# Mutating a nanobody against outer membrane porin F

The target was outer membrane porin F from Candidatus Venteria ishoeyi.

Target sequence: MKLDELANVFTKYPENIITLEGHTDSDGSDAYNQKLSEQRAAAIERYLRHKNLNIARLTSVGYGESHPIASNATASGKAQNRRVEIKISVDPKRVPQTGVPQGTPYN

Starting nanobody, numbered sequentially along the chain: QVQLQESGGGLVQAGGSLRLSCAASGSFLSLYNTDWDRQAPGKQRELVATITKDGSTNYADSVKGRFTISRDNAKNTVYLQMNSLKPEDTAVYYCNATINFLPGLNLAYWGQGTQVTVSS

Computed backbone of the complex, before any changes:
Amino acid sequence: MKLDELANVFTKYPENIITLEGHTDSDGSDAYNQKLSEQRAAAIERYLRHKNLNIARLTSVGYGESHPIASNATASGKAQNRRVEIKISVDPKRVPQTGVPQGTPYN
Amino acid sequence: QVQLQESGGGLVQAGGSLRLSCAASGSFLSLYNTDWDRQAPGKQRELVATITKDGSTNYADSVKGRFTISRDNAKNTVYLQMNSLKPEDTAVYYCNATINFLPGLNLAYWGQGTQVTVSS
């Protein structure tokens, strides 16, 4: 299952910060879309937390319709806007502990 | 996994220019839409410029005519040329690369950012 494979990759890179950002198209009210986007992001967060506890930070937010990536005037553009983005960044305070060399050997 | 490293930030006087670089490893930026975003202290992160995998570009109104995004596929690097800089452009600039992973689910890889400070 592709999402399970992604969760396994996140385990291999514990320095990652994962933010799940929910988005909608422009159909519906702002309030409805805000809640829908939050729900979409939260569902994926729950799934990933069930699969993997070795993620430095995993959070979810919703942006409703406020951050389109395509035109809301076309069916194709609205389909692109209806999405969750899995934002993957590196926590600079969590240097990877792949750590075969520890820098200076102790003694 | 894709790793992005921004560089080219620094201190510059108003009216000056900087070129930011976003070098990628682990995959090819030609497969991704790449954005520059910025975040000033105490403010929300905002989209500055986008280059799609097909080469189309878009800009925030606040930077149109002053900033240019481009991609060099041979160097696997996206650039942001920043001209006529203003103190309001002061922020940490982040490169991010986005690809569709599944229907309705995108992956976006972010770098750690590079500081740009424009003095008046």
């Amino acid at each position: 299952m592709k999402l399970d494979e992604l969760a396994n990759v996140f385990t291999k890179y514990p320095e990652n910060i994962i933010t799940l950002e929910g988005h909608t198209d422009s159909d519906g009210s702002d309030a409805y879309n805000q809640k829908l986007s939050e729900q979409r992001a939260a569902a994926i967060e729950r799934y990933l937390r069930h699969k993997n506890l070795n993620i430095a930070r995993l959070t979810s937010v919703g942006y409703g319709e406020s951050h389109p990536i395509a035109s809301n005037a076309t069916a194709s553009g609205k389909a692109q806007n209806r999405r969750v983005e899995i934002k993957i960044s590196v926590d600079p305070k969590r240097v990877p502990q792949t750590g075969v060399p520890q820098g200076t050997p102790y003694n | 996994q894709v790793q992005l490293q921004e560089s080219g930030g620094g201190l510059v006087q108003a009216g000056g220019s900087l070129r930011l670089s976003c070098a990628a490893s682990g995959s090819f930026l030609s497969l991704y839409n790449t954005d520059w975003d910025r975040q000033a202290p105490g403010k929300q992160r905002e989209l500055v410029a986008t280059i799609t995998k097909d080469g189309s570009t878009n800009y925030a109104d606040s930077v149109k005519g002053r900033f240019t995004i481009s991609r060099d596929n041979a160097k696997n690097t996206v650039y942001l040329q920043m001209n006529s800089l203003k103190p309001e452009d002061t922020a940490v600039y982040y490169c991010n690369a986005t690809i569709n992973f599944l229907p309705g689910l995108n992956l976006a890889y972010w770098g750690q950012g590079t500081q740009v400070t424009v003095s008046s």

All structures and binding effects here are model predictions, and experiments might show otherwise.

## CDR3 at the target's N-terminal helix

The first step, L102→M, changed a CDR3 leucine that lay against K2 in a target helix. Predicted binding was about the same. Methionine kept that contact, as might be expected of a similar nonpolar side chain. The starting design remained the template, the best design so far and the one to which the next mutations were applied.

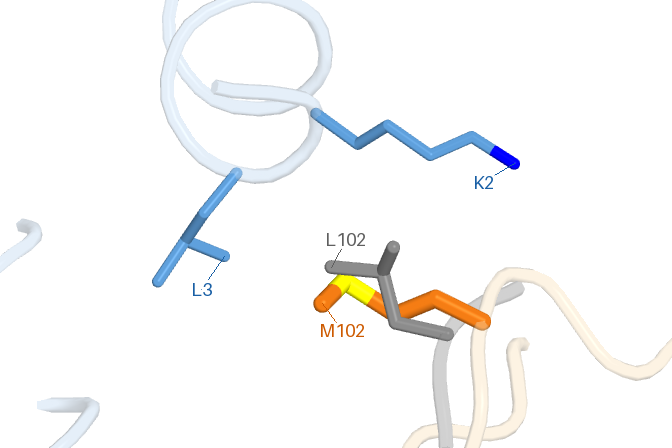
L102→M beside target K2 and L3, with the old side chain gray, the new one orange and target residues blue. These views use one predicted model apiece and draw its polar contacts as dashes; the description keeps to bonds found in a majority of the models.

Next, N100→Q and F101→Y were made together. N100 had no lasting target contact, while F101 rested on target K2 and L6. The pair was computed to be favorable and became the template. Q100 made no steady contact either, but Y101 kept the ring's packing and hydrogen-bonded to the backbone of K2. A ring with a polar tip plausibly suited this helix, although neither mutation was tested alone.

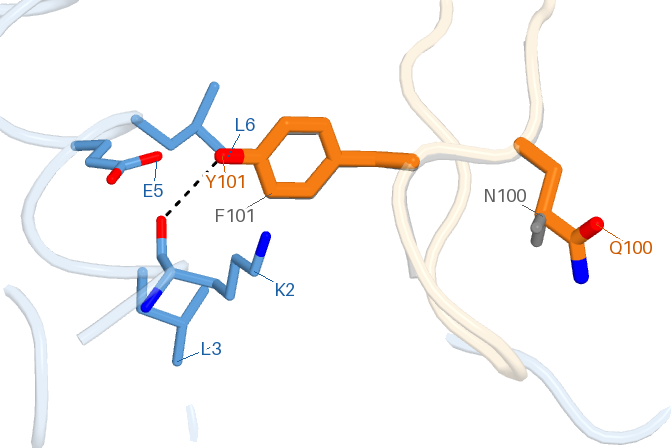
F101→Y and N100→Q with target K2, L3, E5 and L6.

## CDR3 along the target's strand

L105→P and Y109→H replaced residues that touched the target's strand, L105 at V84 and I86, and Y109 at I88. Predicted binding was far weaker, and the model could not place the binder reliably. Proline lacks a backbone NH and may have distorted the stretch of CDR3 that paired with this strand, while histidine offered less nonpolar surface than tyrosine.

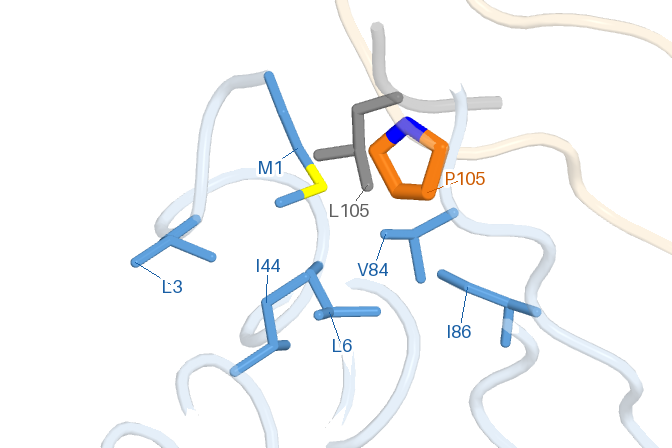
L105→P among target L3, L6, I44, V84 and I86.

The following step combined G104→E and A108→L. G104 was bonded backbone to backbone with target V84, and A108 likewise with I86 and I88, besides touching E85. This design came out behind in the prediction. The backbone bonds survived, E104 reached target R82, and L108 leaned on K87 instead of E85. The contacts did not explain the loss, though both positions may have preferred small residues.

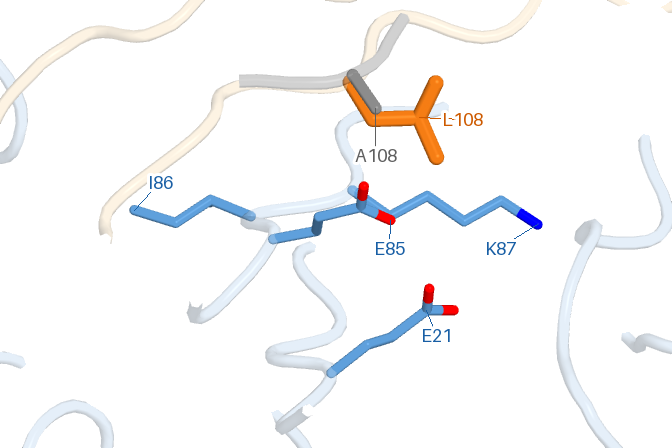
A108→L near target E21, E85, I86 and K87.

N106→F was then paired with L107→M. N106 shared backbone hydrogen bonds with target V84 and I86 and lay against E85, while L107 touched L6 and I86. Computed binding went down sharply. F106 added contacts with target I69 and R83, M107 added I88, and binder A108 lost E85. More contact was evidently not enough, perhaps because a nonpolar ring fitted poorly between charged R83 and E85.

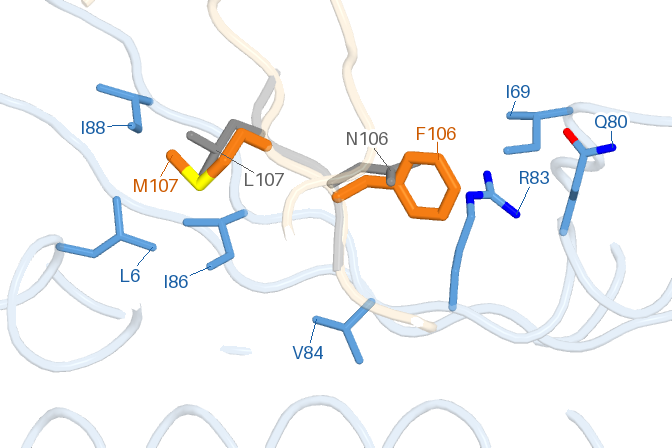
N106→F and L107→M with target L6, I69, R83, I86 and I88.

## The nonpolar contacts of CDR3

Y101→N alone removed the ring that covered target K2 and L6 and bonded to the K2 backbone. It was strongly disfavored by the calculation. Asparagine only grazed those residues, and the binder moved, bringing its L105 against target L3. Since both phenylalanine and tyrosine had packed here, a large ring probably mattered more than hydrogen-bonding ability alone.

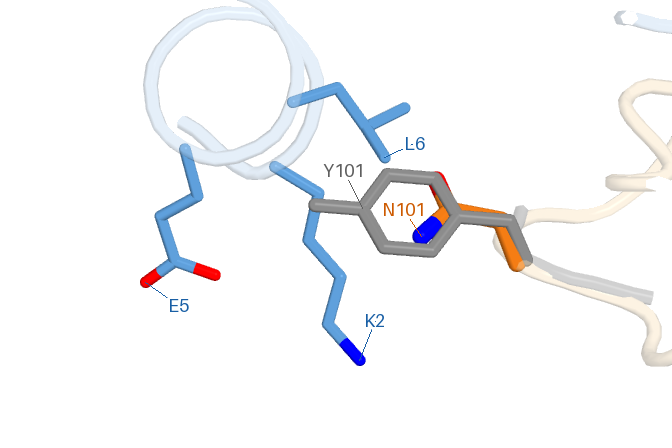
Y101→N beside target K2, E5 and L6.

Another step joined L107→M, at the contact with target L6 and I86, to Y109→I, at the contact with I88. The pair fell far behind in the prediction. M107 traded L6 for I88, which I109 hardly reached. The binder repositioned, its W110 meeting target P101 while its Q1 left Y13 and N16 and its A108 left E85. The original side chains likely fitted this nonpolar surface better, but their shares could not be separated.

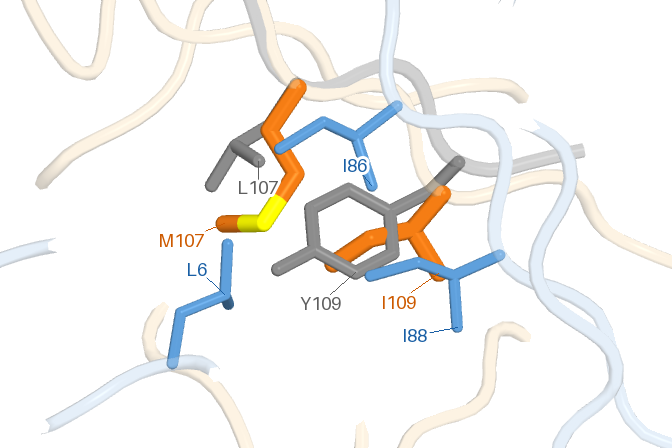
L107→M and Y109→I against target L6, I86 and I88.

## CDR1, CDR2 and the length of CDR3

K53→R altered a CDR2 residue with no persistent target contact. Computed binding was essentially unchanged, and the template stayed. Arginine kept the positive charge and also made no steady contact, although binder A108 lost touch with target E85.

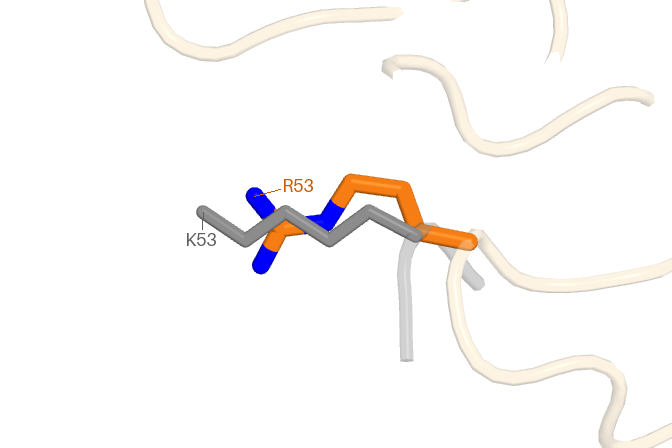
K53→R, with no target residue near enough to draw.

L102→M, at the contact with target K2, was tried again on the template carrying Y101. The calculation was indifferent. Methionine no longer held K2, and the binder shifted so that its L107 reached target I88. The contact made by position 102 apparently contributed little.

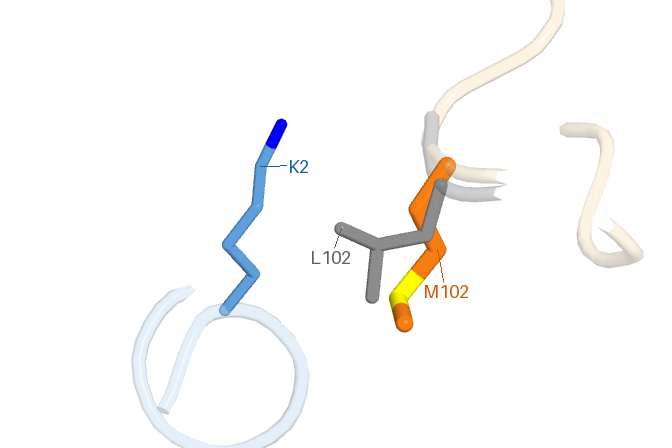
L102→M next to target K2.

N106→Y and Y109→V changed the residues lying against target E85 and I88, respectively. They were computed to be highly unfavorable, and no dependable binding arrangement emerged. As in earlier pairs, a bulky ring at 106 or a smaller residue at 109 could have been responsible.

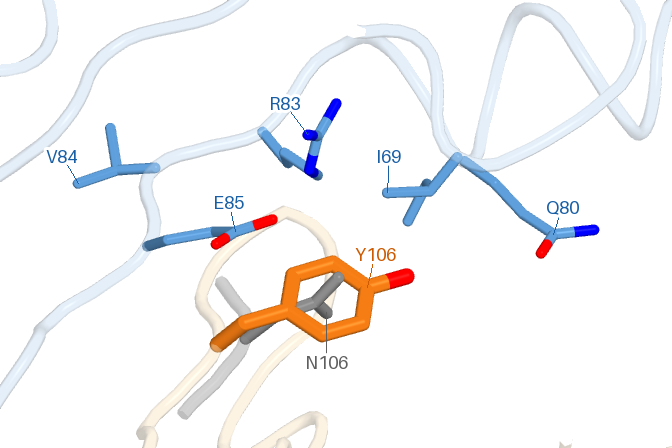
N106→Y near target I69, R83, V84 and E85.

D35→Y in CDR1 came together with K53→R in CDR2, where neither original residue had a steady target contact. Predicted binding was stronger, and both mutations entered the template. Y35 settled against I69 in a target loop, while R53 remained unengaged. The binder moved, losing the hydrogen bond from its Q1 to target N16 and the contact of its A108 with E85. Because K53→R alone had been neutral, the gain probably came from exchanging a charged aspartate for a ring that could meet a nonpolar side chain.

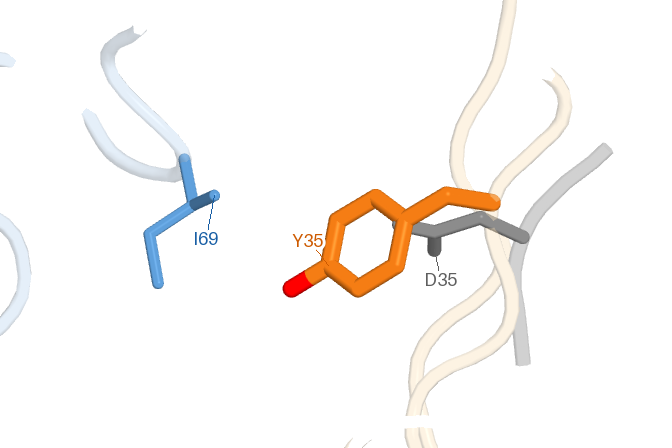
D35→Y beside target I69.

A108→S changed a residue that now held the target only through backbone bonds to I86 and I88. Computed binding went up, and this design became the template. Serine preserved those bonds, and nearby binder N106 gained a hydrogen bond to target E85. A small polar side chain may have suited the charged face of the strand, between E85 and K87, and helped this bond indirectly.

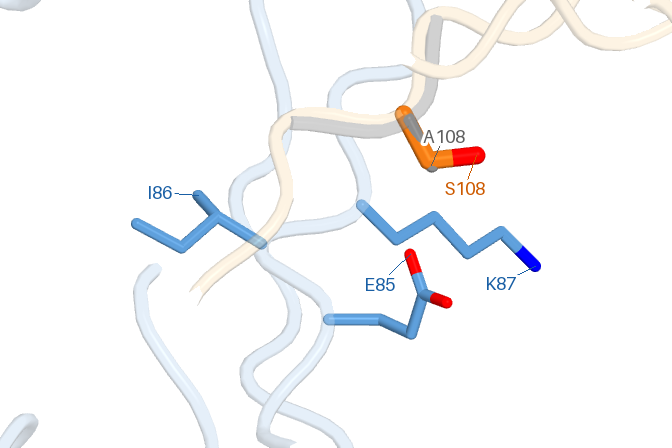
A108→S alongside target E85, I86 and K87.

L31→N, at a CDR1 position with no regular target contact, was combined with L102→M, at the K2 contact. The design came out level in the prediction. Neither new residue engaged the target steadily, again suggesting that leucine 102 was dispensable.

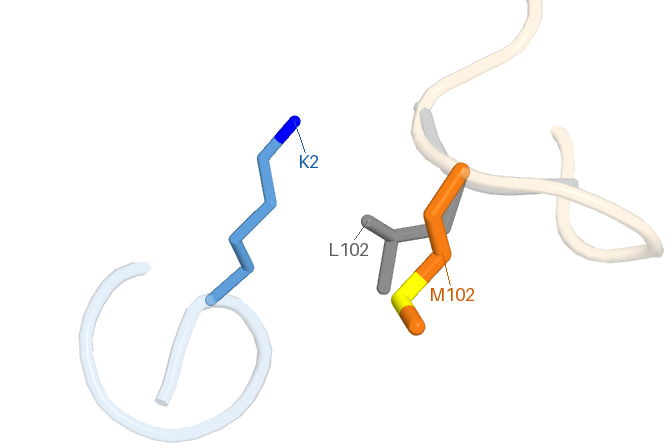
L102→M near target K2.

G104→S and N106→T followed. G104 paired with the backbone of target V84, while N106 paired with V84 and I86 and both touched and hydrogen-bonded to E85. Predicted binding was much weaker. The backbone bonds persisted, but T106 lost E85, and binder S108 took over those interactions as the binder shifted. Threonine may have been too short to do asparagine's job, or position 104 may have needed glycine's flexibility.

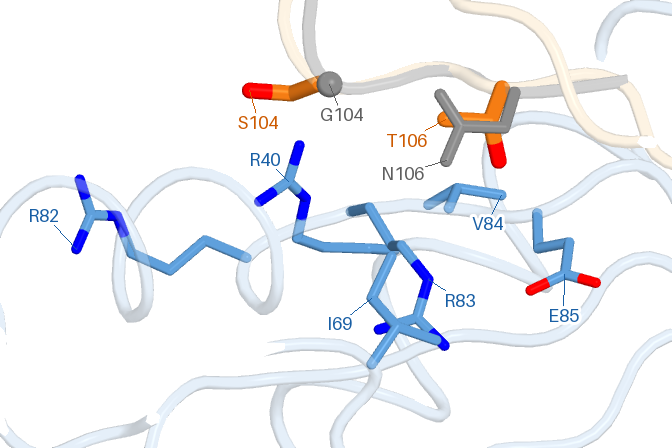
N106→T and G104→S with target R82, R83, V84 and E85.

## The rim of the interface and the strand's two faces

F28→L changed a CDR1 residue that had no stable contact with the target. Computed binding held steady. The binder's placement changed, but leucine also found no partner, which likely explained the tolerance.

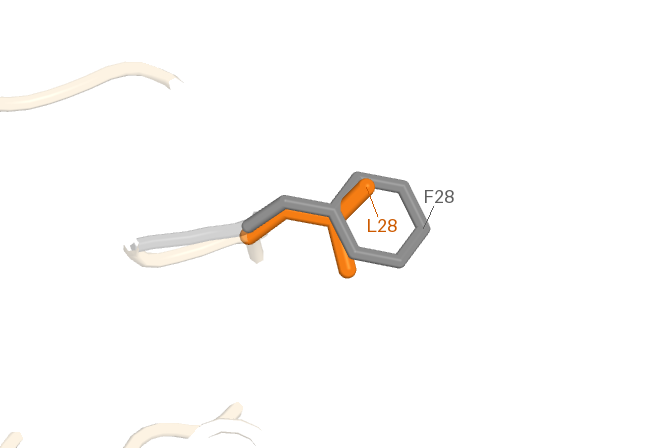
F28→L, with no target residue within drawing range.

L31→N in CDR1 and T52→K in CDR2 also replaced residues without lasting target contacts. The calculation neither favored nor disfavored them. N31 remained free and K52 only brushed target Q80, apparently too lightly to matter.

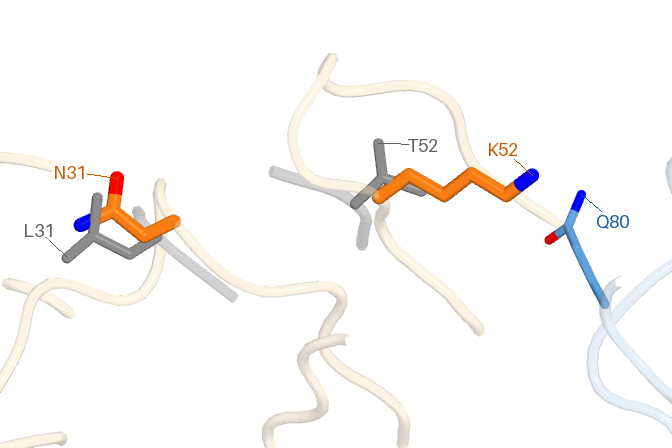
T52→K and L31→N with target Q80.

L102→M was next coupled with L105→I, changing the leucines that touched target K2 and target V84 and I86, respectively. Predicted binding stayed about where it was. In a shifted arrangement, M102 touched K2 and L3, I105 kept I86 but exchanged V84 for I44, and binder Q1 regained its bond to target N16. This nonpolar patch seemed to accept either branched side chain at 105.

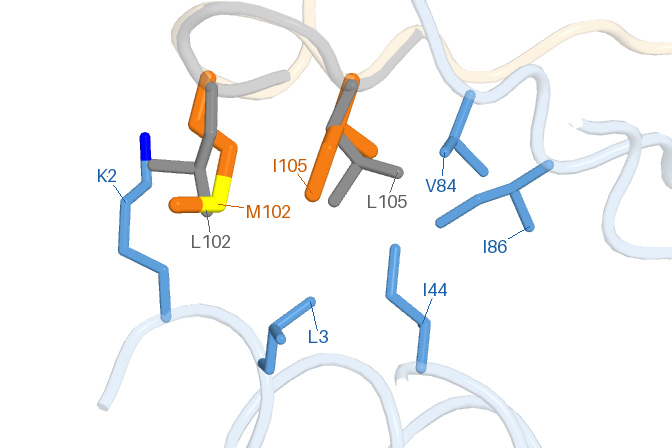
L105→I and L102→M with target K2, L3, I44, V84 and I86.

T52→K, at a position lacking steady contact, was then joined to L102→M, beside target K2. The prediction showed no real difference. The binder moved, K52 skimmed target Q80 and M102 let go of K2, consistent with both positions being peripheral.

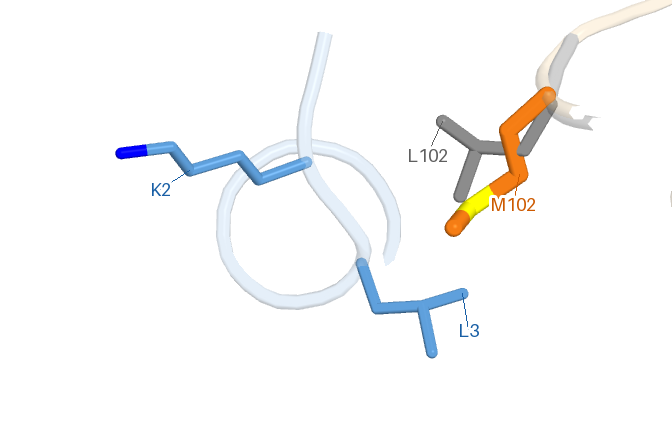
L102→M by target K2 and L3.

L105→I was also tried with S108→D. L105 lay against target V84 and I86, and S108 paired with the backbone of I86 and I88. Computed binding dropped steeply. The binder shifted and I105 again touched I44 and I86. D108 kept the backbone bonds and met target K87, but placed a negative charge close to E85. Since I105 had been tolerated earlier, repulsion from E85 was the likeliest cause.

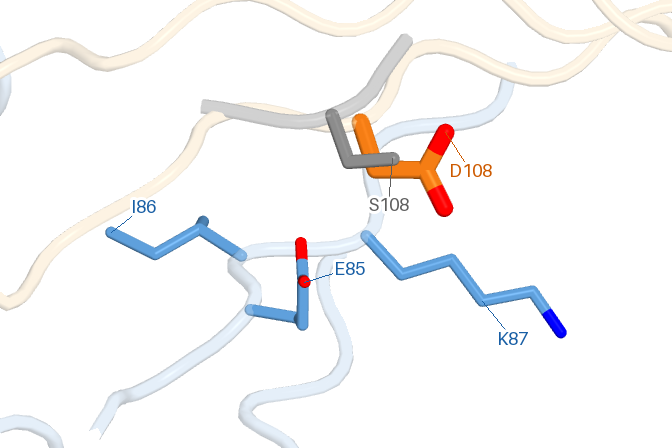
S108→D next to target E85, I86 and K87.

## The whole interface

The best design carried D35→Y, K53→R, N100→Q, F101→Y and A108→S, and came out far ahead of the start in the prediction.

Its sequence was: QVQLQESGGGLVQAGGSLRLSCAASGSFLSLYNTYWDRQAPGKQRELVATITRDGSTNYADSVKGRFTISRDNAKNTVYLQMNSLKPEDTAVYYCNATIQYLPGLNLSYWGQGTQVTVSS

Its interface was modelled with confidence. Framework R45 formed a salt bridge with target E21, though it still lay near the like-charged K87. The contact between binder Y35 and target I69 did not appear in this final model, leaving that explanation tentative.

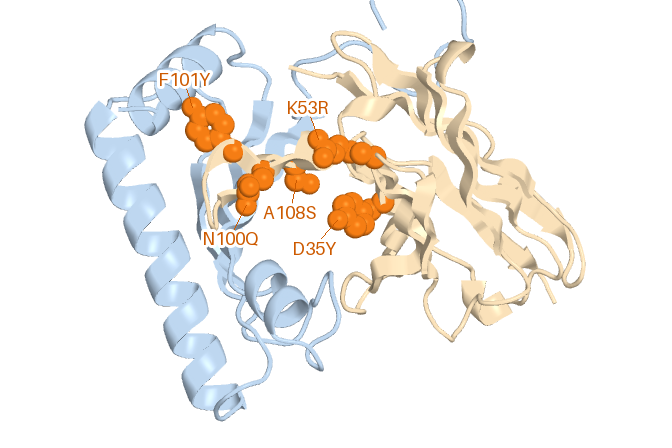
The final complex, with the target pale blue, the binder pale orange and side chains differing from the start as orange spheres.

The predictions favored a binder whose residues 104 to 110 paired with the backbone of the target's strand at V84, I86 and I88. On the nonpolar side, they favored an aromatic ring at 101 against target K2 and L6, leucine or isoleucine at 105, and the original L107 and Y109. On the charged side, they favored N106 and a small, neutral S108 near target E85. Tyrosine was apparently preferred to aspartate at 35, while binder positions 28, 31, 52, 53 and 102 tolerated the changes tried.

The clearest things to avoid were a small polar residue at 101 and a negative charge at 108. Proline at 105, leucine at 108 and replacements of G104, N106, L107 or Y109 were also disfavored by the calculation, but only in pairs, so their individual costs remained uncertain.